Designing a nanobody against ferredoxin:thioredoxin reductase

A phenylalanine sits just beyond a pair of cysteines on a loop of our target, ferredoxin:thioredoxin reductase. That loop, with nearby loops and helices, forms the site our nanobody faces.

Target sequence: MEMPSKESIEKMWRYAEKYAEKSGTVFHPDRSVTEAVILGLARHVDQYGRPLCPCNFYPEKNPDGTWPEGLYLPKEEEVKRRTWICACDEMQIYKYCHCLLFVTPEGLPITEYLPEDHEGRQIYGLVKDPTPGKGRALAKALEKQRATERP

Starting nanobody: EVQLLESGGGEVQPGGSLRLSCAASGFTLSTVYESWYRQAPGKQREWVSVIYGNGSTYYAESVKGRFTISRDNAKNTLYLQMSSLRAEDTAVYYCAKLAYTTGGDYISFPFYWGQGTLVTVKP

Computed backbone of the complex, before any changes:
């Protein structure tokens, strides 16, 4: 597995530290988990110019240029969107990080805001947010937009 | 291939003690952590305790001071020593294991569950 550039590794550490503080989350108690995810993000920055989440199984395009229907698009397509660009839409809406980069002090992802049928609820059960006033910027922006668009 | 088997559940009186065991097989050594969860009737599964590879342990507030998680690496077995049991501790207890793998530029944290063992604390 190829090591990413030092520049990208440092950028991802700085970004992740700032976002953890802003969202009221912490890094995983097992530092090897955090380090692996930072390296994966840095690798995607080197390859694609954006920190695409390293913890999704992105499909490959079919030989005819199409791809399977599913939760993820090929990496080349996902980097054109923000859905899985760290901190991804899922983290900014639900405060849930399946990569375990942004977690509670106990190393559990927050699942309180996930729909009850979400895989994260099935895996981790209910994990309450210890800092409910922080994070979820996209969820808050969507709520504010909906309120101002009412006649 | 991968199996986690809990044992040690049963009926106890309030204030009693039980030790749960979880035997693991079919694993390689790429474990991030091992944990206990429980699910009471009509409730969502909740986290109870976790032990990391470096020996660090954490507990849900509701069991802190009463439950102890430990691991015997030679036997590949996880334990939960429960004491001062209360009626609200009645649940099916599950062990779980979070693994870590890499596949090229893909990182995965597969999560494995045991079958569960029932603990009933009489009212």
């Amino acid at each position: 597995m190829e090591m990413p550039s030092k520049e990208s590794i440092e950028k991802m550490w700085r970004y992740a530290e700032k976002y953890a503080e802003k969202s009221g989350t912490v890094f995983h108690p097992d530092r090897s988990v955090t380090e692996a995810v930072i390296l994966g993000l840095a690798r995607h920055v080197d390859q694609y110019g954006r920190p695409l989440c390293p913890c999704n199984f992105y499909p490959e395009k079919n030989p005819d240029g199409t791809w399977p229907e599913g939760l993820y698009l090929p990496k080349e397509e996902e980097v054109k969107r923000r859905t899985w660009i760290c901190a991804c839409d899922e983290m900014q809406i639900y405060k849930y990080c399946h990569c375990l980069l942004f977690v509670t002090p106990e190393g559990l992802p927050i699942t309180e805001y996930l729909p009850e049928d979400h895989e994260g609820r099935q895996i981790y059960g209910l994990v309450k947010d210890p800092t409910p006033g922080k994070g979820r910027a996209l969820a808050k922006a969507l709520e504010k937009q909906r309120a101002t668009e009412r006649p | 291939e991968v199996q986690l088997l809990e044992s040690g559940g049963g009926e106890v009186q309030p204030g009693g003690s039980l030790r749960l065991s979880c035997a693991a097989s079919g694993f390689t050594l790429s474990t991030v952590y091992e944990s206990w969860y429980r699910q009471a009737p009509g409730k969502q599964r909740e986290w109870v305790s976790v032990i990391y590879g470096n020996g660090s342990t954490y507990y849900a507030e509701s069991v802190k001071g009463r439950f102890t998680i430990s691991r015997d690496n030679a036997k590949n077995t996880l334990y939960l020593q429960m004491s001062s049991l209360r009626a609200e501790d009645t649940a099916v207890y599950y062990c779980a294991k979070l693994a870590y793998t890499t596949g090229g530029d893909y990182i995965s944290f597969p999560f494995y569950w045991g079958q569960g063992t029932l603990v009933t604390v009489k009212p």

Every structure and outcome here expresses a computational view of the interface, and none is a laboratory measurement. Numbering is sequential along each chain, with no antibody scheme applied. Each round edits the template, meaning the best nanobody so far.

Round 1. Problem: How does E34->M affect the favourability of binding? Solution: It is predicted to rise, so M34 enters the template. Neither side chain at this CDR1 position steadily touches the target. Nearby, binder Y33 gains contact with target H28 and D30, hydrogen-bonding to the latter, while binder V32 leaves target V33. Replacing a charge with a nonpolar side chain may help indirectly by resettling the loop.

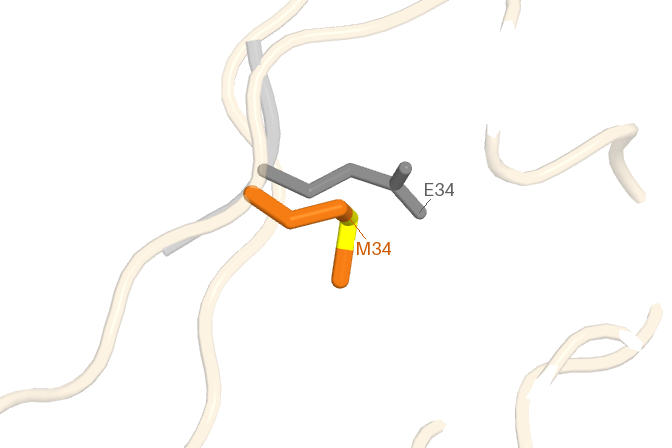
E34->M, with no target residue near enough to draw; close-ups show the old side chain gray, the new one orange and target residues blue. In every panel, a dashed line is a polar contact in that particular model; the discussion ignores those that don't recur across predictions.

Round 2. Problem: If we introduce I107->V, should the binder improve? Solution: No, we expect a decline, and I107 stays. This CDR3 isoleucine rests against target A36, V37, P54 and C55. Valine keeps the backbone hydrogen bond to target P54 but loses the packing, suggesting that a side chain one carbon smaller cannot fill this nonpolar space.

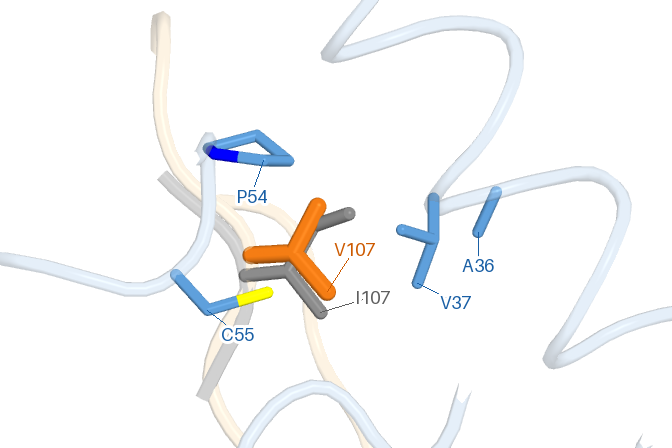
I107->V with target A36, V37, P54 and C55.

Round 3. Problem: Does Y106->F do anything to binding? Solution: Yes, it weakens predicted binding, so we keep tyrosine. Both rings at this CDR3 position lie against target N56 and F57. The hydroxyl appears to matter, although the contacts do not show why.

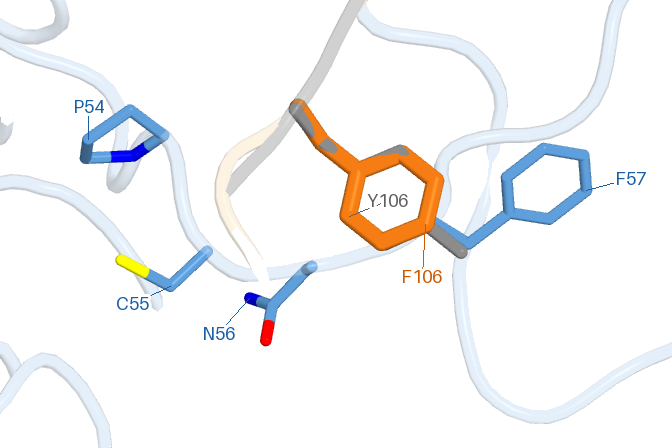
Y106->F with target P54, C55, N56 and F57.

Round 4. Problem: Is the N54->D variant predicted to be the better binder? Solution: Yes, and it becomes the template. This CDR2 position gains a negative charge but has no stable target contact before or after. Binder Y33 switches its hydrogen bond from target D30 to H28 and leaves target V33. Binder Y52 meets target D30, binder Y100 meets target A36, and binder Y58 leaves target P29. The benefit is probably indirect.

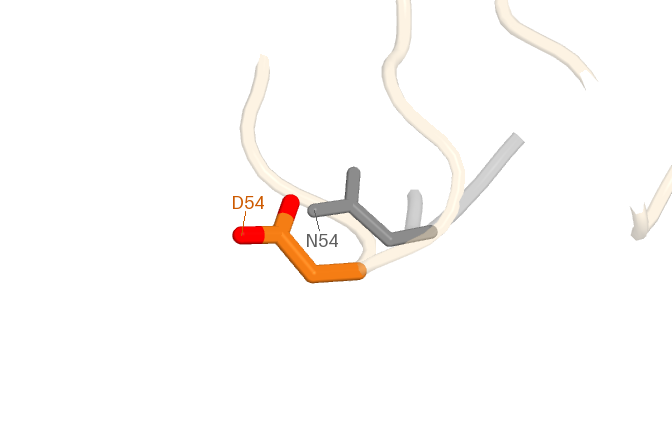
N54->D, with no target residue near enough to draw.

Round 5. Problem: Can we say that V32->S outperforms the template? Solution: No, predicted binding is on par, and the template stands. Neither valine nor the smaller, polar serine holds a target contact from this CDR1 position. Changes elsewhere may cancel: binder Q44 and Y106 pick up target R121 and C55 respectively, while binder Y52 leaves target D30 and binder D105 loses a backbone hydrogen bond with target K75.

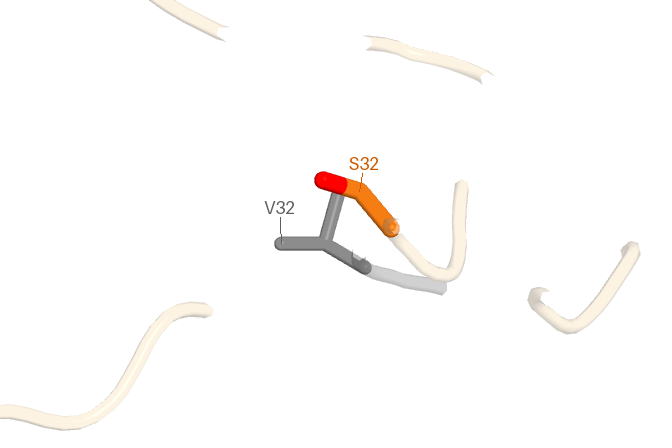
V32->S, with no target residue near enough to draw.

Round 6. Problem: Is G103->S likely to hurt or help the interaction? Solution: It is predicted to help, and we carry S103 forward. Glycine here in CDR3 has no lasting contact, and serine only grazes target F57. Binder D105 gains a hydrogen bond to target H44 while losing the backbone one with target K75, and binder Y106 and F109 add packing against target C55 and V37 respectively. Serine, being less flexible, may steady the loop.

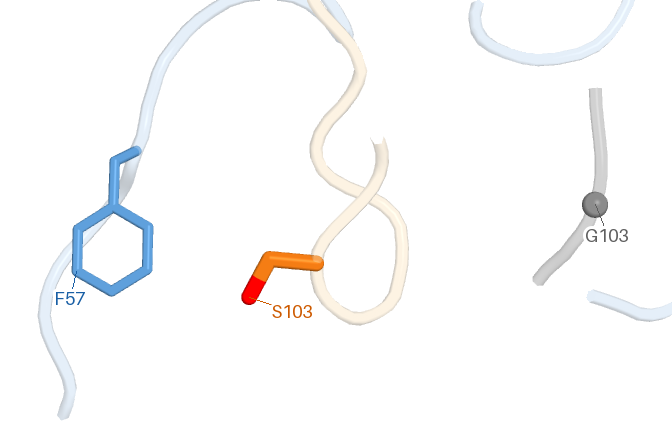
G103->S with target F57, the old binder laid onto the new pose.

Round 7. Problem: What happens to the favourability of binding with Y106->L? Solution: It falls sharply in the prediction, so Y106 stays. Tyrosine lies along target C55, N56 and F57, whereas the leucine variant cannot be placed reliably on the target. Since phenylalanine also falls short, this site seems to favor the flat ring and its hydroxyl together.

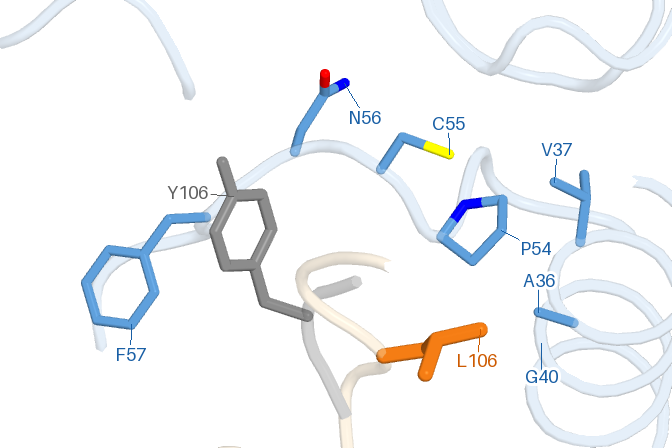
Y106->L with target A36, V37, P54, C55, N56 and F57.

Round 8. Problem: If we introduce V32->S into the present template, should we expect improvement? Solution: Yes, improvement is expected, and S32 is kept. The position still has no steady target contact, but binder Y52 now rests against target E106. Only G103->S separates this template from that of round 5, so the value of an edit apparently can depend on another loop.

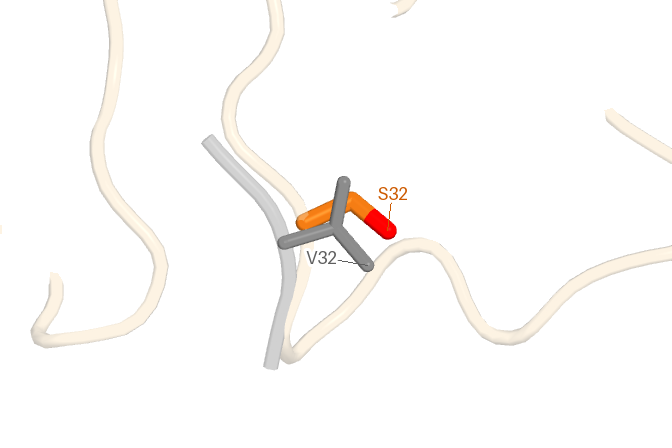
V32->S, again with no target residue near enough to draw.

Round 9. Problem: Does L98->F change binding at all? Solution: Yes, it greatly weakens modelled binding, and we retain L98. This CDR3 leucine meets target L100 in a nonpolar pairing. With phenylalanine, no dependable arrangement of the complex emerges, perhaps because the larger, rigid ring does not fit.

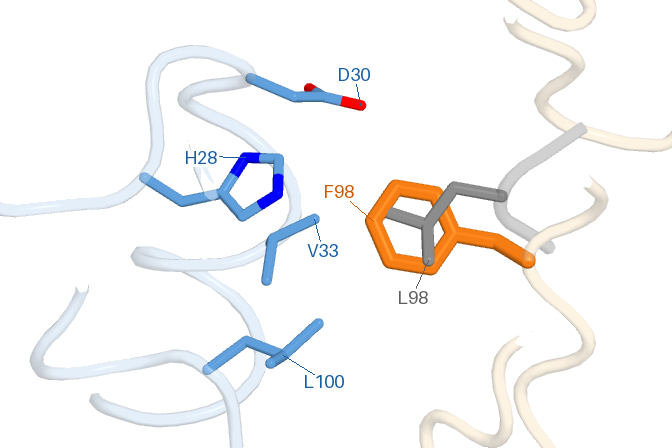
L98->F with target H28, D30, V33 and L100.

Round 10. Problem: Is Y58->H predicted to give the better binder? Solution: No, the two are predicted to be comparable, and Y58 remains. Either ring at this CDR2 position leans on target E106, which suggests that this contact tolerates a smaller, more polar ring.

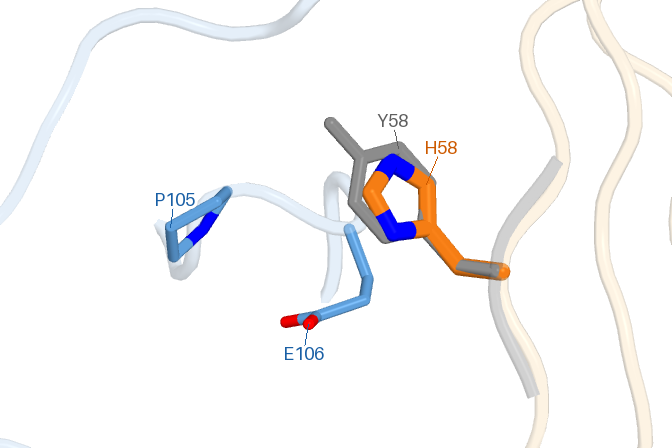
Y58->H with target P105 and E106.

Round 11. Problem: Is it fair to say that F109->P outperforms the template? Solution: No, it is predicted to underperform badly and is set aside. In CDR3, F109 occupies a hydrophobic patch formed by target V33, V37, C99 and L100. The proline variant has no trustworthy placement. Proline removes the aromatic ring and constrains the backbone, and either change could be responsible.

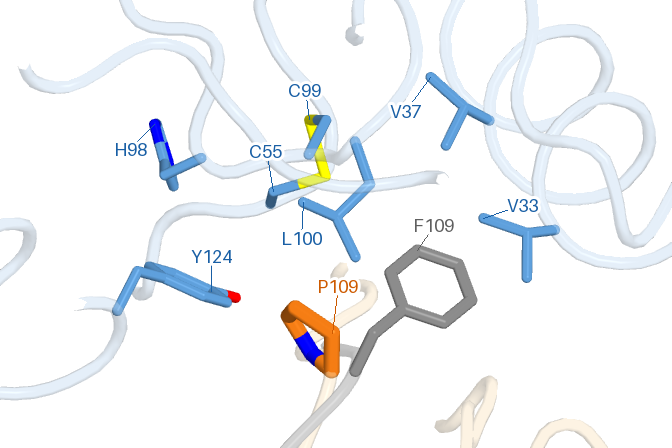
F109->P with target V33, V37, C99 and L100.

Round 12. Problem: Would Y106->G hurt or help the interaction? Solution: It is expected to hurt severely, so the template stands. Tyrosine's packing against target C55, N56 and F57 gives way to a faint brush with target P54. Binder Y33 and Y52 also shift, losing hydrogen bonds to the target backbone at E106 and P105. Removing this side chain seems to disturb the other binding loops too.

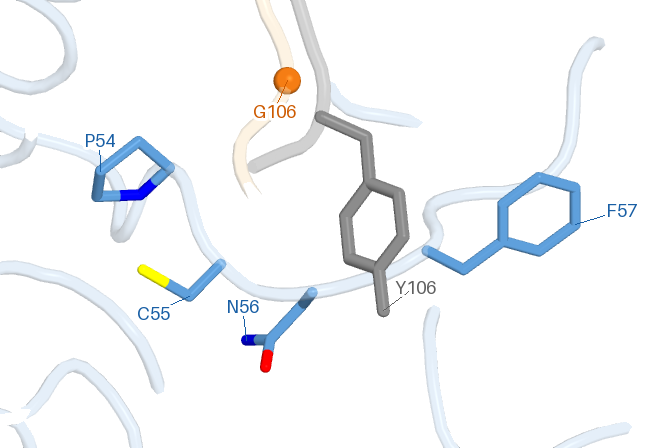
Y106->G with target P54, C55, N56 and F57.

Round 13. Problem: How does the favourability of binding respond to D105->A? Solution: It is computed to drop steeply, and D105 stays. This CDR3 aspartate hydrogen-bonds to target H44 and forms a salt bridge with target K75. Alanine can do neither and merely skims the lysine. Binder Y33 and Q44 also lose hydrogen bonds to the target backbone, though the missing carboxylate is the likeliest cause.

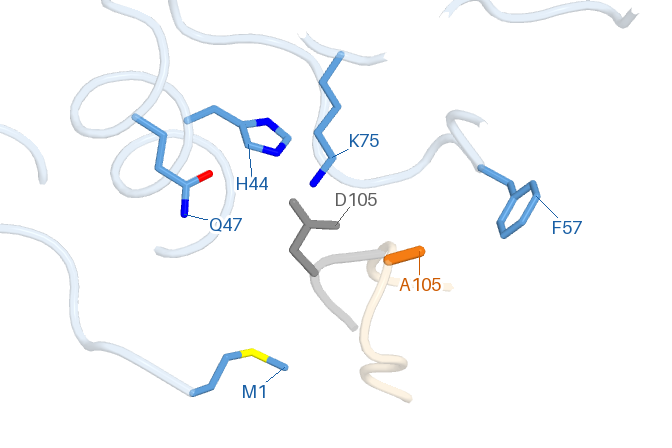
D105->A with target H44, Q47, F57 and K75.

Round 14. Problem: Should we expect D105->I to improve the binder? Solution: No, we expect a large decline and keep aspartate. Its links to target H44 and K75 are beyond isoleucine's chemistry, and the complex can no longer be modelled with confidence. Taken with alanine, this suggests that nonpolar side chains, small or bulky, cannot replace the charge.

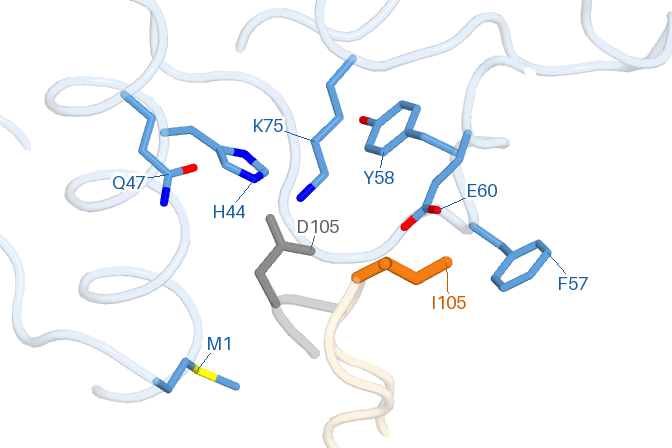
D105->I with target H44, Q47, F57 and K75.

Round 15. Problem: Does Y100->G have any effect on binding? Solution: Yes, predicted binding is far weaker, so Y100 remains. This CDR3 tyrosine sits against target A36, while glycine holds no contact. Binder L98, D105 and I107 also lose their respective contacts with target L100, H44 and V37. The tyrosine may therefore brace its own loop as well as cover the target helix.

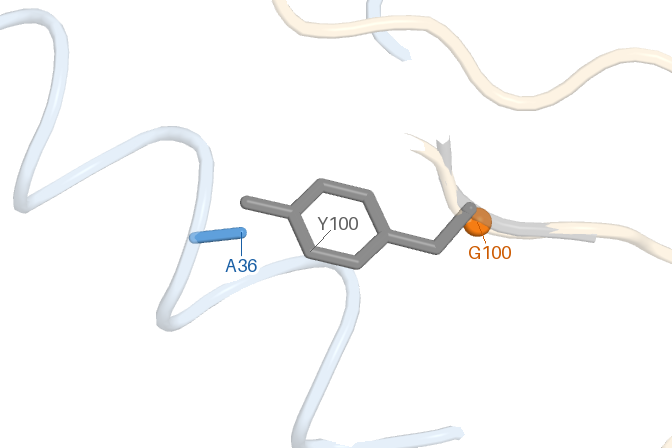
Y100->G with target A36.

The best design overall is the template from round 8, carrying V32->S, E34->M, N54->D and G103->S. It is predicted to bind far better than the start, and its interface is modelled with confidence.

Final nanobody: EVQLLESGGGEVQPGGSLRLSCAASGFTLSTSYMSWYRQAPGKQREWVSVIYGDGSTYYAESVKGRFTISRDNAKNTLYLQMSSLRAEDTAVYYCAKLAYTTSGDYISFPFYWGQGTLVTVKP

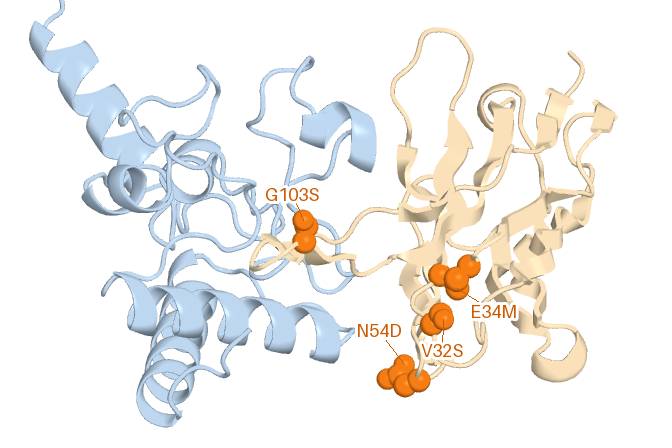
The whole final complex, with the target pale blue, the binder pale orange and side chains that differ from the start as orange spheres.

What, then, does this target want? The predictions favor an interface carried by the binder's CDR3: aspartate at 105 for target H44 and K75, tyrosine at 106 along target C55 to F57, and isoleucine at 107 and phenylalanine at 109 on the nonpolar surface around target V37. Leucine at 98 and tyrosine at 100 support these, while binder position 58 accepts tyrosine or histidine.

The predictions also favor binder S32, M34, D54 and S103, which touch the target little or not at all and may help by shaping the loops. They advise against removing the charge at binder position 105, trimming the side chains at 100, 106 or 107, putting proline at 109, or placing a bulky ring at 98.